# Reshaping a minibinder, change by change

The target is a polymerase nucleotidyl transferase domain-containing protein from the Patescibacteria group.

Target sequence: MDLQTIKQQALPVLKKHRVSRAAVFGSAVQGEMTAESDVDFLVELPNDVHGFDYIALKLDLEDELKKSLGRDVDVVEYKLIKPSLKSYILPTQMPIY

Starting binder sequence: DFNDFIKYLLEEIEKGKKFTKEEAKDKTKELDKAFKYYIKKLKKEGKITEEEEKYYESIVDRIKKKIEEKAENQ

Predicted complex (target, then binder):
């Protein structure tokens, strides 16, 4: 599965959940992706969603992306990237929007 | 509070924490006990509907499944 297909299939799910910024990172961007590789997403979630609704949003987003792409995904928020990994992850991301 | 506990557990899983099957069992039991206490408190205070309780329970069940899945490959 190539990056353009990942973008096309992920975009409607991301928009449905009001994700304001999204990118792909990791093996999919670095040309190391296999048929069994997870797809790693960076996202910015709405800031007006709290508590259980916030948790549900993350779980629903992962489940719907998994269903749309037909493979496991990891969703990482931009604000939760470990500081030690920012210098590696952010320059290698491929923005979706 | 309980929402922060759940958020913390999900974030630890995202950071690659591996659970043994025993750790997963202990954490899901801990989660169930904490959830029941939280719901009982909200019911006593009149702050939760039956629909809201079912919603929260479904979210807790999904988190428990995620913990168990991460332990499966030990």
């Amino acid at each position: 599965m190539d990056l353009q297909t990942i973008k096309q299939q992920a975009l409607p799910v991301l928009k449905k959940h009001r994700v304001s910024r999204a990118a792909v990172f990791g093996s999919a961007v670095q040309g190391e992706m296999t048929a069994e590789s997870d797809v790693d997403f960076l996202v910015e979630l709405p800031n007006d969603v709290h508590g259980f609704d916030y948790i549900a949003l993350k779980l629903d987003l992962e489940d719907e992306l998994k269903k749309s792409l037909g493979r496991d995904v990891d969703v990482v928020e931009y604000k939760l990237i470990k500081p030690s990994l920012k210098s590696y992850i952010l320059p290698t991301q491929m923005p979706i929007y | 509070d309980f929402n922060d506990f759940i958020k913390y557990l999900l974030e630890e899983i995202e950071k690659g924490k591996k659970f043994t099957k025993e750790e997963a069992k202990d954490k899901t039991k801990e989660l169930d006990k904490a959830f029941k206490y939280y719901i009982k408190k909200l019911k006593k205070e009149g702050k939760i509907t039956e629909e809201e309780e079912k919603y929260y329970e479904s979210i807790v069940d999904r988190i428990k499944k995620k913990i168990e899945e991460k332990a499966e490959n030990q």

All structures and binding outcomes here come from computation, and none has been measured.

## 1. I6E, E11I and R62M

The starting design, our first reference, has no reliable placement on the target. What happens with I6E and E11I in its first helix and R62M in its third?

The result is a poorer predicted binder, so the changes are dropped. It cannot be placed either, leaving no contacts to explain the decline.

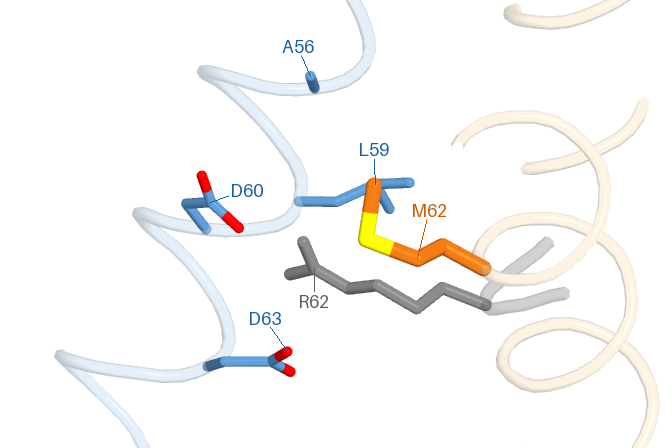
R62M near target Ala56, Leu59, Asp60 and Asp63, with the old side chain gray, the new one orange and target residues blue. The close-ups each come from a single predicted structure, whose polar contacts are dashed; a bond that most other predictions lack is treated as absent in the text.

## 2. E14Y and I59K

With no contacts yet to guide us, how do E14Y in the first helix and I59K in the third fare?

The pair is computed to be unfavorable and is discarded. The binder's placement remains uncertain, and so does the cause.

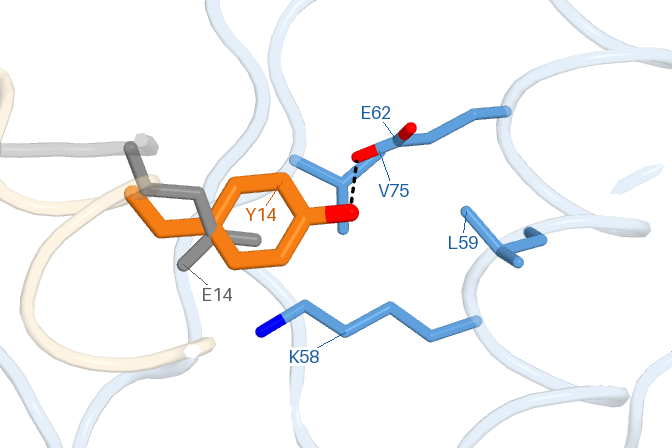
E14Y with target Lys58, Leu59, Glu62 and Val75.

## 3. I6L, K15L and V60I

Still on the unplaced starting design, I6L reshapes a hydrophobic side chain, K15L removes a charge and V60I adds a carbon. What do they do together?

They make a far better predicted binder, which becomes the reference. In a now well-defined complex, binder Leu6 rests against target Phe52 and Ile55, Leu15 against target Val76, and Ile60 against target Phe52. Burying these nonpolar surfaces probably helps, though no single change can be credited.

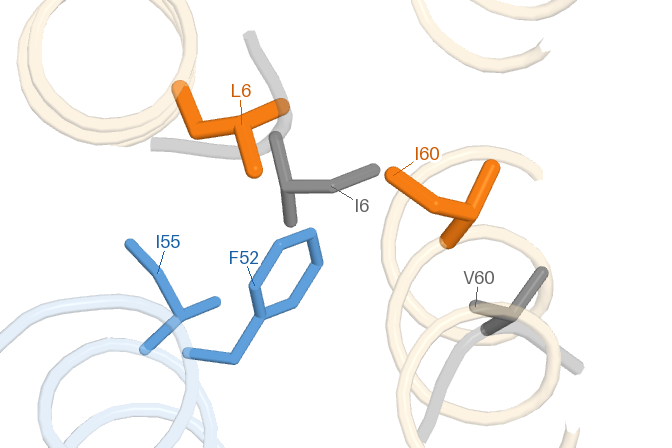
I6L and V60I with target Phe52 and Ile55.

## 4. L15S and I59L

Binder Leu15 touches target Val76, while Ile59 covers target Phe52, Ile55 and Ala56. What follows from L15S and I59L?

This combination is computed to be strongly unfavorable, and the reference stays. The binder no longer docks convincingly. Serine may be too small and polar for its site, or leucine may fit position 59 less well than isoleucine.

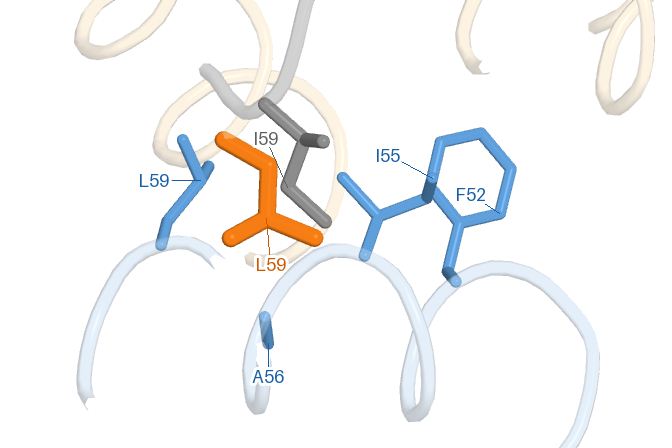
I59L with target Phe52, Ile55, Ala56 and Leu59.

## 5. N3V

Early in the binder's first helix, Asn3 lies against target Gly51. Does N3V make a difference?

Predicted binding is essentially unchanged, so asparagine stays. Valine also reaches target Phe52, but contacts farther along the helix rearrange: the salt bridge to target Lys58, for example, passes from binder Glu11 to Glu14. Gains and losses may cancel.

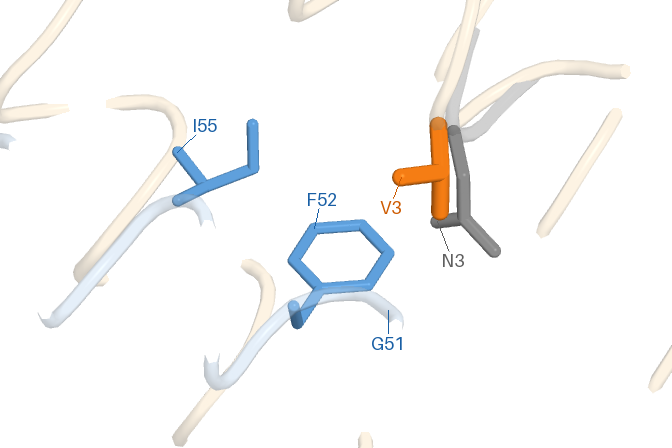
N3V with target Gly51, Phe52 and Ile55.

## 6. E14S and Y56Q

Binder Glu14 touches target Asp74 and Val75, close to the negative charges of target Glu62 and Asp74. Binder Tyr56 meets target Phe52. How do E14S and Y56Q compare?

The design is a better predicted binder, and both changes carry forward. Binder Ser14 hydrogen-bonds to target Lys58, Glu62 and the Val75 backbone. Binder Gln56 still meets Phe52, and binder Lys66 now reaches target Leu59. Trading charge repulsion for hydrogen bonds is a plausible reason, although Y56Q may contribute.

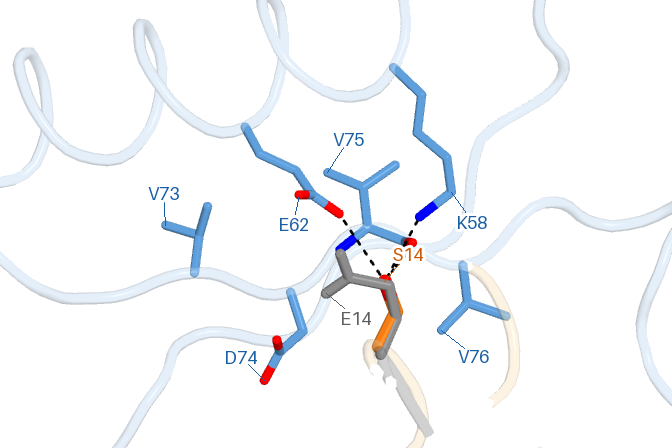
E14S with target Lys58, Glu62, Asp74 and Val75.

## 7. F2V and S14F

Binder Phe2 leans on target Phe52, and Ser14 makes the hydrogen bonds just described. What should we expect of F2V with S14F?

Together they are computed to be highly unfavorable and are left behind. Binder Val2 has no lasting target contact, and first-helix contacts with target Gly51 and Leu80 are lost. Binder Phe14 lies against target Lys58, Glu62 and Val75, but probably covers their polar groups without replacing serine's bonds.

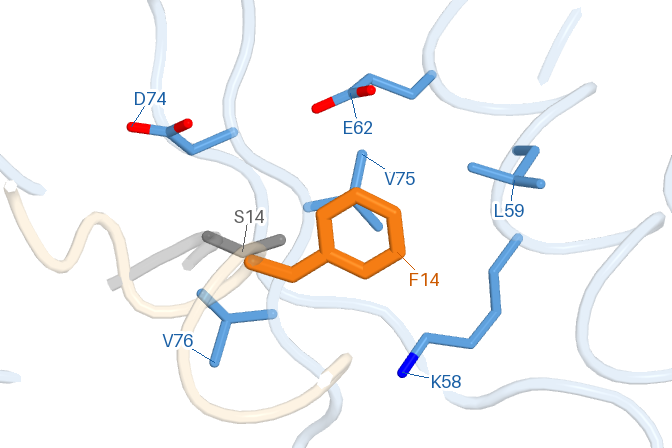
S14F with target Lys58, Glu62, Asp74 and Val75.

## 8. L6R and L15V

Binder Leu6 sits against target Phe52 and Ile55, and Leu15 against target Val76. Where do L6R and L15V lead?

They give a much poorer predicted binder with no dependable placement, and neither is kept. Arginine likely brings a charge into a nonpolar patch, while the shorter valine may fall short of its partner.

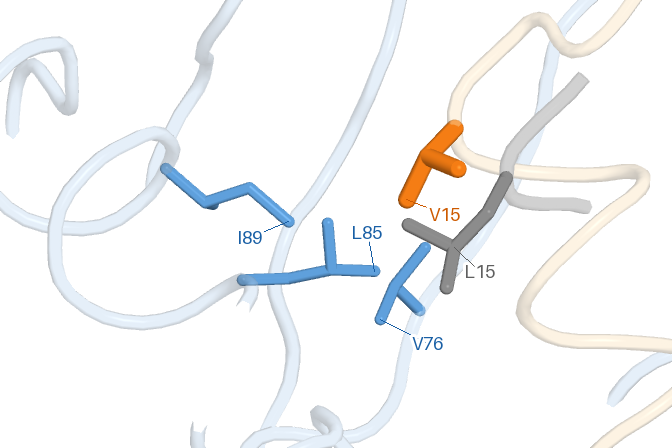
L15V with target Val76, Leu85 and Ile89.

## 9. E11Q

Binder Glu11 touches target Val76 and Leu80 and hydrogen-bonds to the target's Glu77 backbone. What does removing its charge with E11Q do?

The change is computed to be favorable and joins the reference. Glutamine keeps those contacts and also packs against Glu77, although binder Lys7 leaves target Leu80 and Ser14 loses its bond to target Lys58. This change stands alone, so it earns the credit. A neutral amide is probably cheaper to bury than a carboxylate.

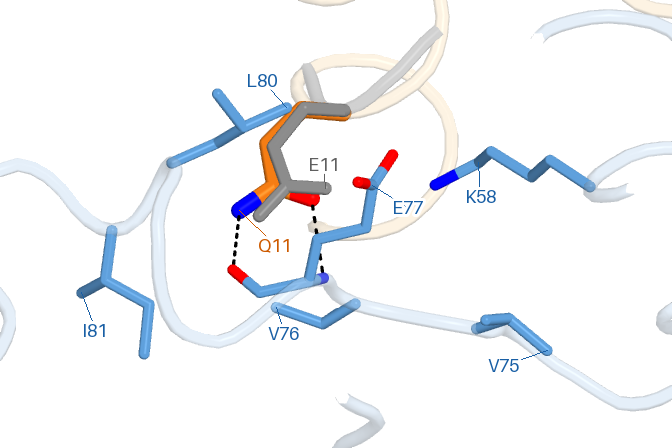
E11Q with target Lys58, Val76, Glu77 and Leu80.

## 10. E12M and L15R

Binder Glu12 has no regular partner on the target, whereas Leu15 has target Val76. How does a design with E12M and L15R perform?

It is a far poorer predicted binder and is set aside. Binder Met12 remains unengaged, and Arg15 only grazes target Asp74 and Val76. First-helix packing thins, though binder Lys66 gains a salt bridge to target Asp63. Losing leucine's hydrophobic contact seems the likelier cause.

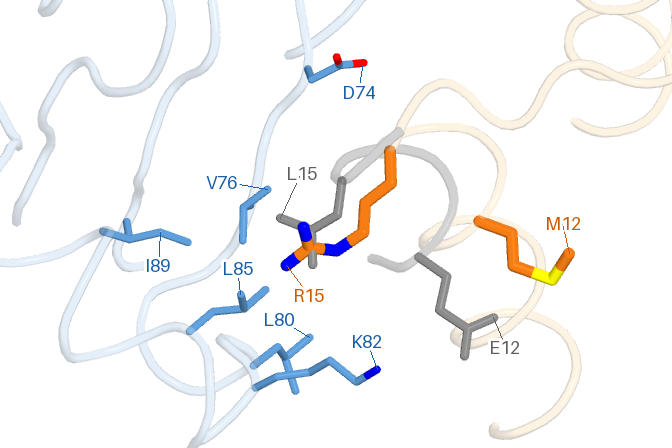
L15R and E12M with target Asp74, Val76, Leu80 and Leu85.

## 11. S14T, Y38W and Y55I

Binder Ser14 bonds to target Glu62 and Val75, Tyr38 in the second helix touches target Phe52, and binder Tyr55 hydrogen-bonds to target Asp53. What comes of S14T, Y38W and Y55I?

The set is computed to be strongly unfavorable, so the reference holds. Binder Trp38 still touches Phe52, but Ile55 on the binder finds no steady partner. Binder Thr14 presses against target Asp74, Val75 and Val76 without serine's hydrogen bonds. The missing polar interactions at either site could explain the drop.

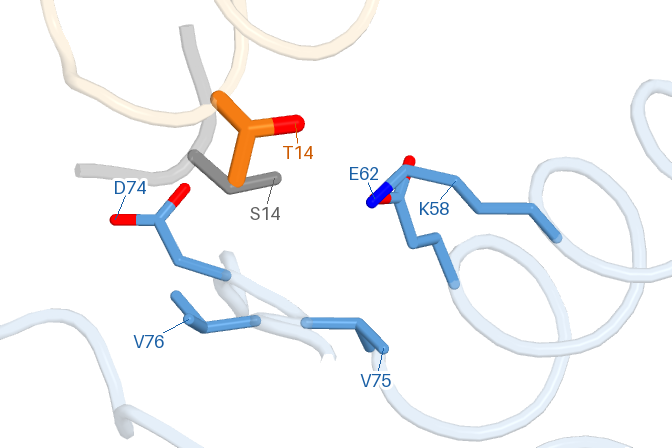
S14T with target Glu62, Asp74, Val75 and Val76.

## 12. L15W and F35H

Binder Leu15 meets target Val76, and Phe35 in the second helix meets target Phe52. What is the effect of L15W with F35H?

A much poorer predicted binder results, and it is not kept. Tryptophan spreads across target Phe25, Val76, Ile81, Leu85 and Ile89, but binder Gln11 loses its backbone bond. Binder His35 only brushes Phe52, and Tyr38 loses touch with it. Broader contact at one site apparently cannot offset disruption elsewhere.

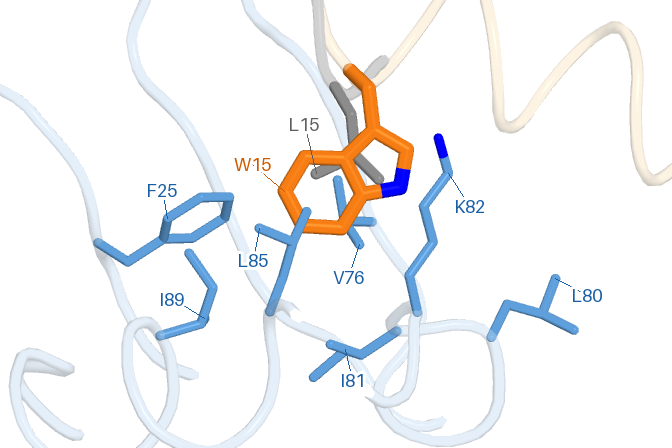
L15W with target Phe25, Val76, Ile81, Leu85 and Ile89.

## 13. L6K, Q11Y and R62E

Binder Leu6 contacts target Phe52 and Ile55, and Gln11 contacts target Val76, Glu77 and Leu80. Binder Arg62 rests on target Leu59 and forms salt bridges with target Asp60 and Asp63. What happens under L6K, Q11Y and R62E?

These changes are computed to be highly unfavorable and are rejected. No trustworthy complex emerges. Lysine in a hydrophobic patch, tyrosine replacing a bonded amide, and glutamate facing aspartates are all possible causes.

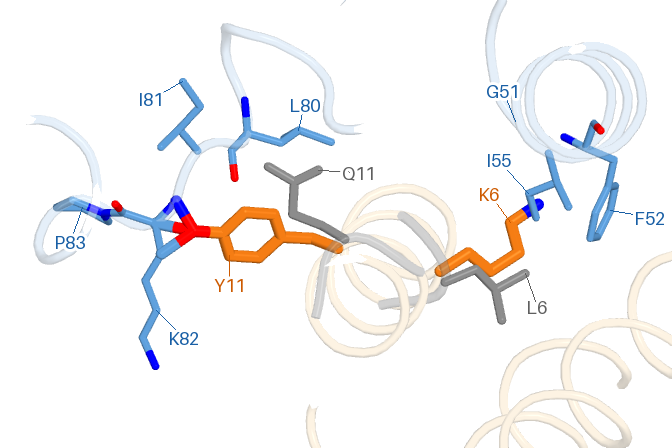
Q11Y and L6K with target Phe52, Ile55, Leu80 and Ile81.

## 14. L6I and L15K

L6I and L15K restore the starting residues where the binder's leucines touch target Phe52, Ile55 and Val76. How does the design respond?

It becomes a far poorer predicted binder, so both leucines stay. Binder Ile6 keeps target Ile55 but misses Phe52, and Lys15 scarcely reaches target Asp74 and Val76. This suggests that shape matters at position 6, nonpolar character at position 15, or both.

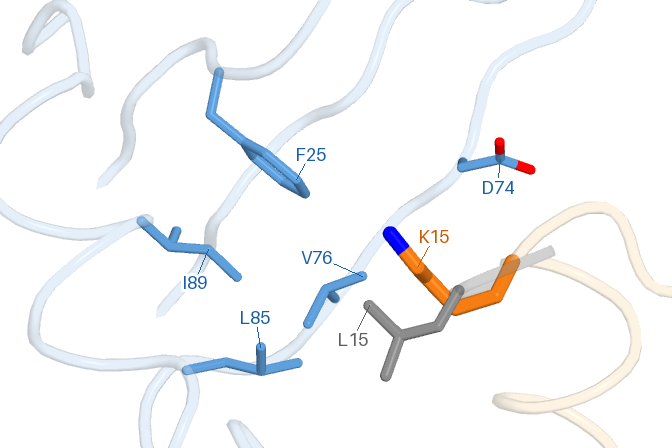
L15K with target Phe25, Asp74, Val76, Leu85 and Ile89.

## 15. N3I and K41N

Binder Asn3 touches target Gly51, while Lys41 in the second helix has no lasting target contact. What do N3I and K41N bring?

The pair is computed to be favorable and enters the reference. Binder Ile3 touches both Gly51 and Phe52, while Asn41 stays unengaged. Valine reached the same residues without benefit, so those contacts alone do not explain the gain. Isoleucine may fit without rearranging its neighbors, or K41N may help indirectly.

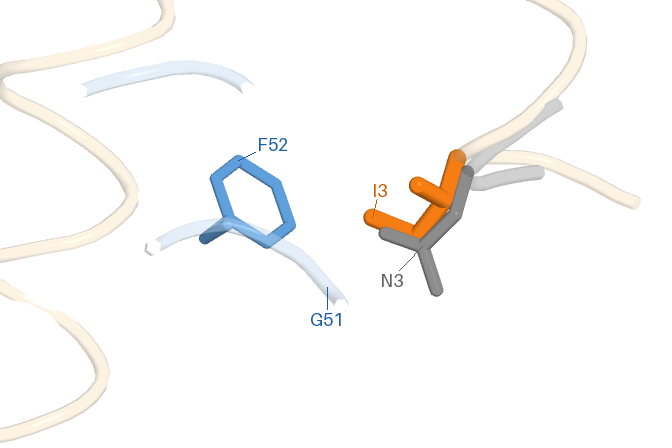
N3I with target Gly51 and Phe52.

## 16. D1S and K17G

Binder Asp1 and Lys17 lie in loops, neither consistently touching the target. How do D1S and K17G play out?

The design is neither a better nor a poorer predicted binder, and the reference is retained. The new residues also stay off the interface, which probably explains the result. Binder Lys66 gains a salt bridge to target Asp63 without evident benefit.

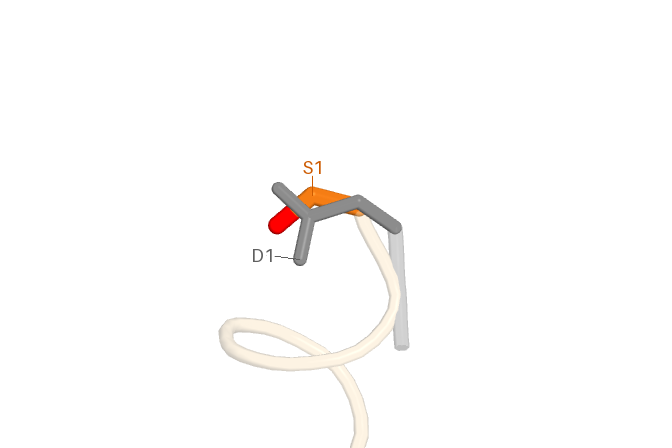
D1S, with no target residue near enough to show.

## 17. L10Y and Q11M

Binder Leu10 lies against target Lys58 and Leu59, while Gln11 touches target Val76 and Leu80 and bonds to the Glu77 backbone. What results from L10Y and Q11M?

This is a much poorer predicted binder, and the changes are dropped. Binder Tyr10 adds contact with target Ile55 and a hydrogen bond to target Glu62, but Met11 retains only Leu80. The lost backbone bond may outweigh the gains, though tyrosine's bulk could also be costly.

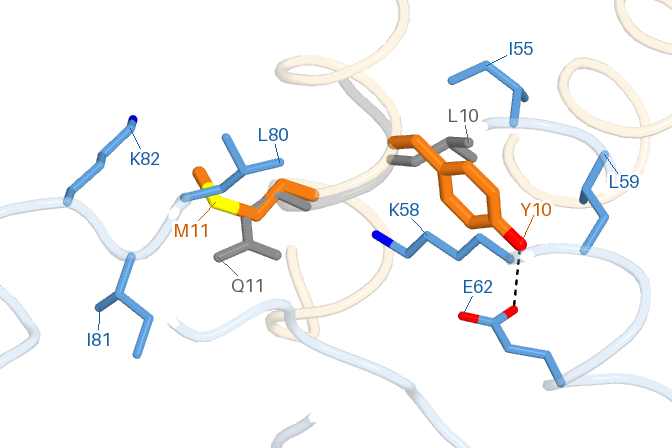
Q11M and L10Y with target Ile55, Lys58, Leu59, Glu62 and Leu80.

## What the predictions favor

Design 15 is the best overall and a far better predicted binder than the start. It carries N3I, I6L, E11Q, E14S, K15L, K41N, Y56Q and V60I.

Final binder sequence: DFIDFLKYLLQEISLGKKFTKEEAKDKTKELDKAFKYYIKNLKKEGKITEEEEKYQESIIDRIKKKIEEKAENQ

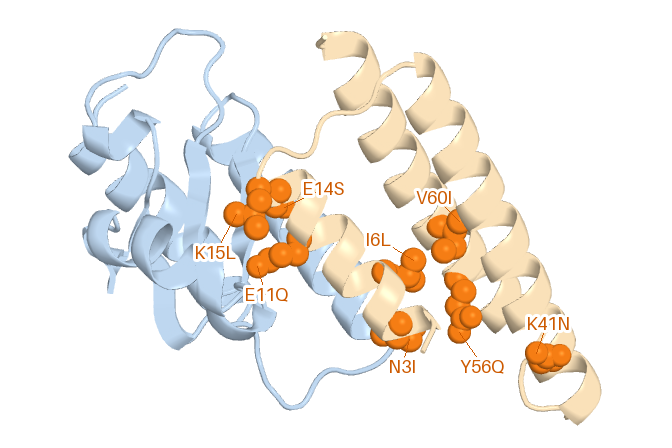
The final complex, with the target pale blue, the binder pale orange and side chains that differ from the start as orange spheres.

The predictions favor a largely hydrophobic enclosure around target Phe52, built from binder Phe2, Ile3, Leu6, Phe35, Tyr38, Gln56, Ile59 and Ile60. Binder Leu10 extends the packing to target Lys58 and Leu59, and Leu15 covers target Val76. Every design replacing Leu6 or Leu15 fares far worse, though always with accompanying changes.

Along the target's strand, they favor neutral hydrogen-bonding side chains: glutamine at binder position 11 for the Glu77 backbone, and a small serine at 14 for the Val75 backbone and nearby Glu62. The target's acids meet complementary partners, with binder Tyr55 bonding to Asp53, Arg62 to Asp60 and Asp63, Lys66 to Glu62, and Lys70 to Asp74.

They argue against charges at binder positions 6 and 15, acids facing the target's acids, and side chains at 11 or 14 that give up hydrogen bonds, even when the design gains packing in return.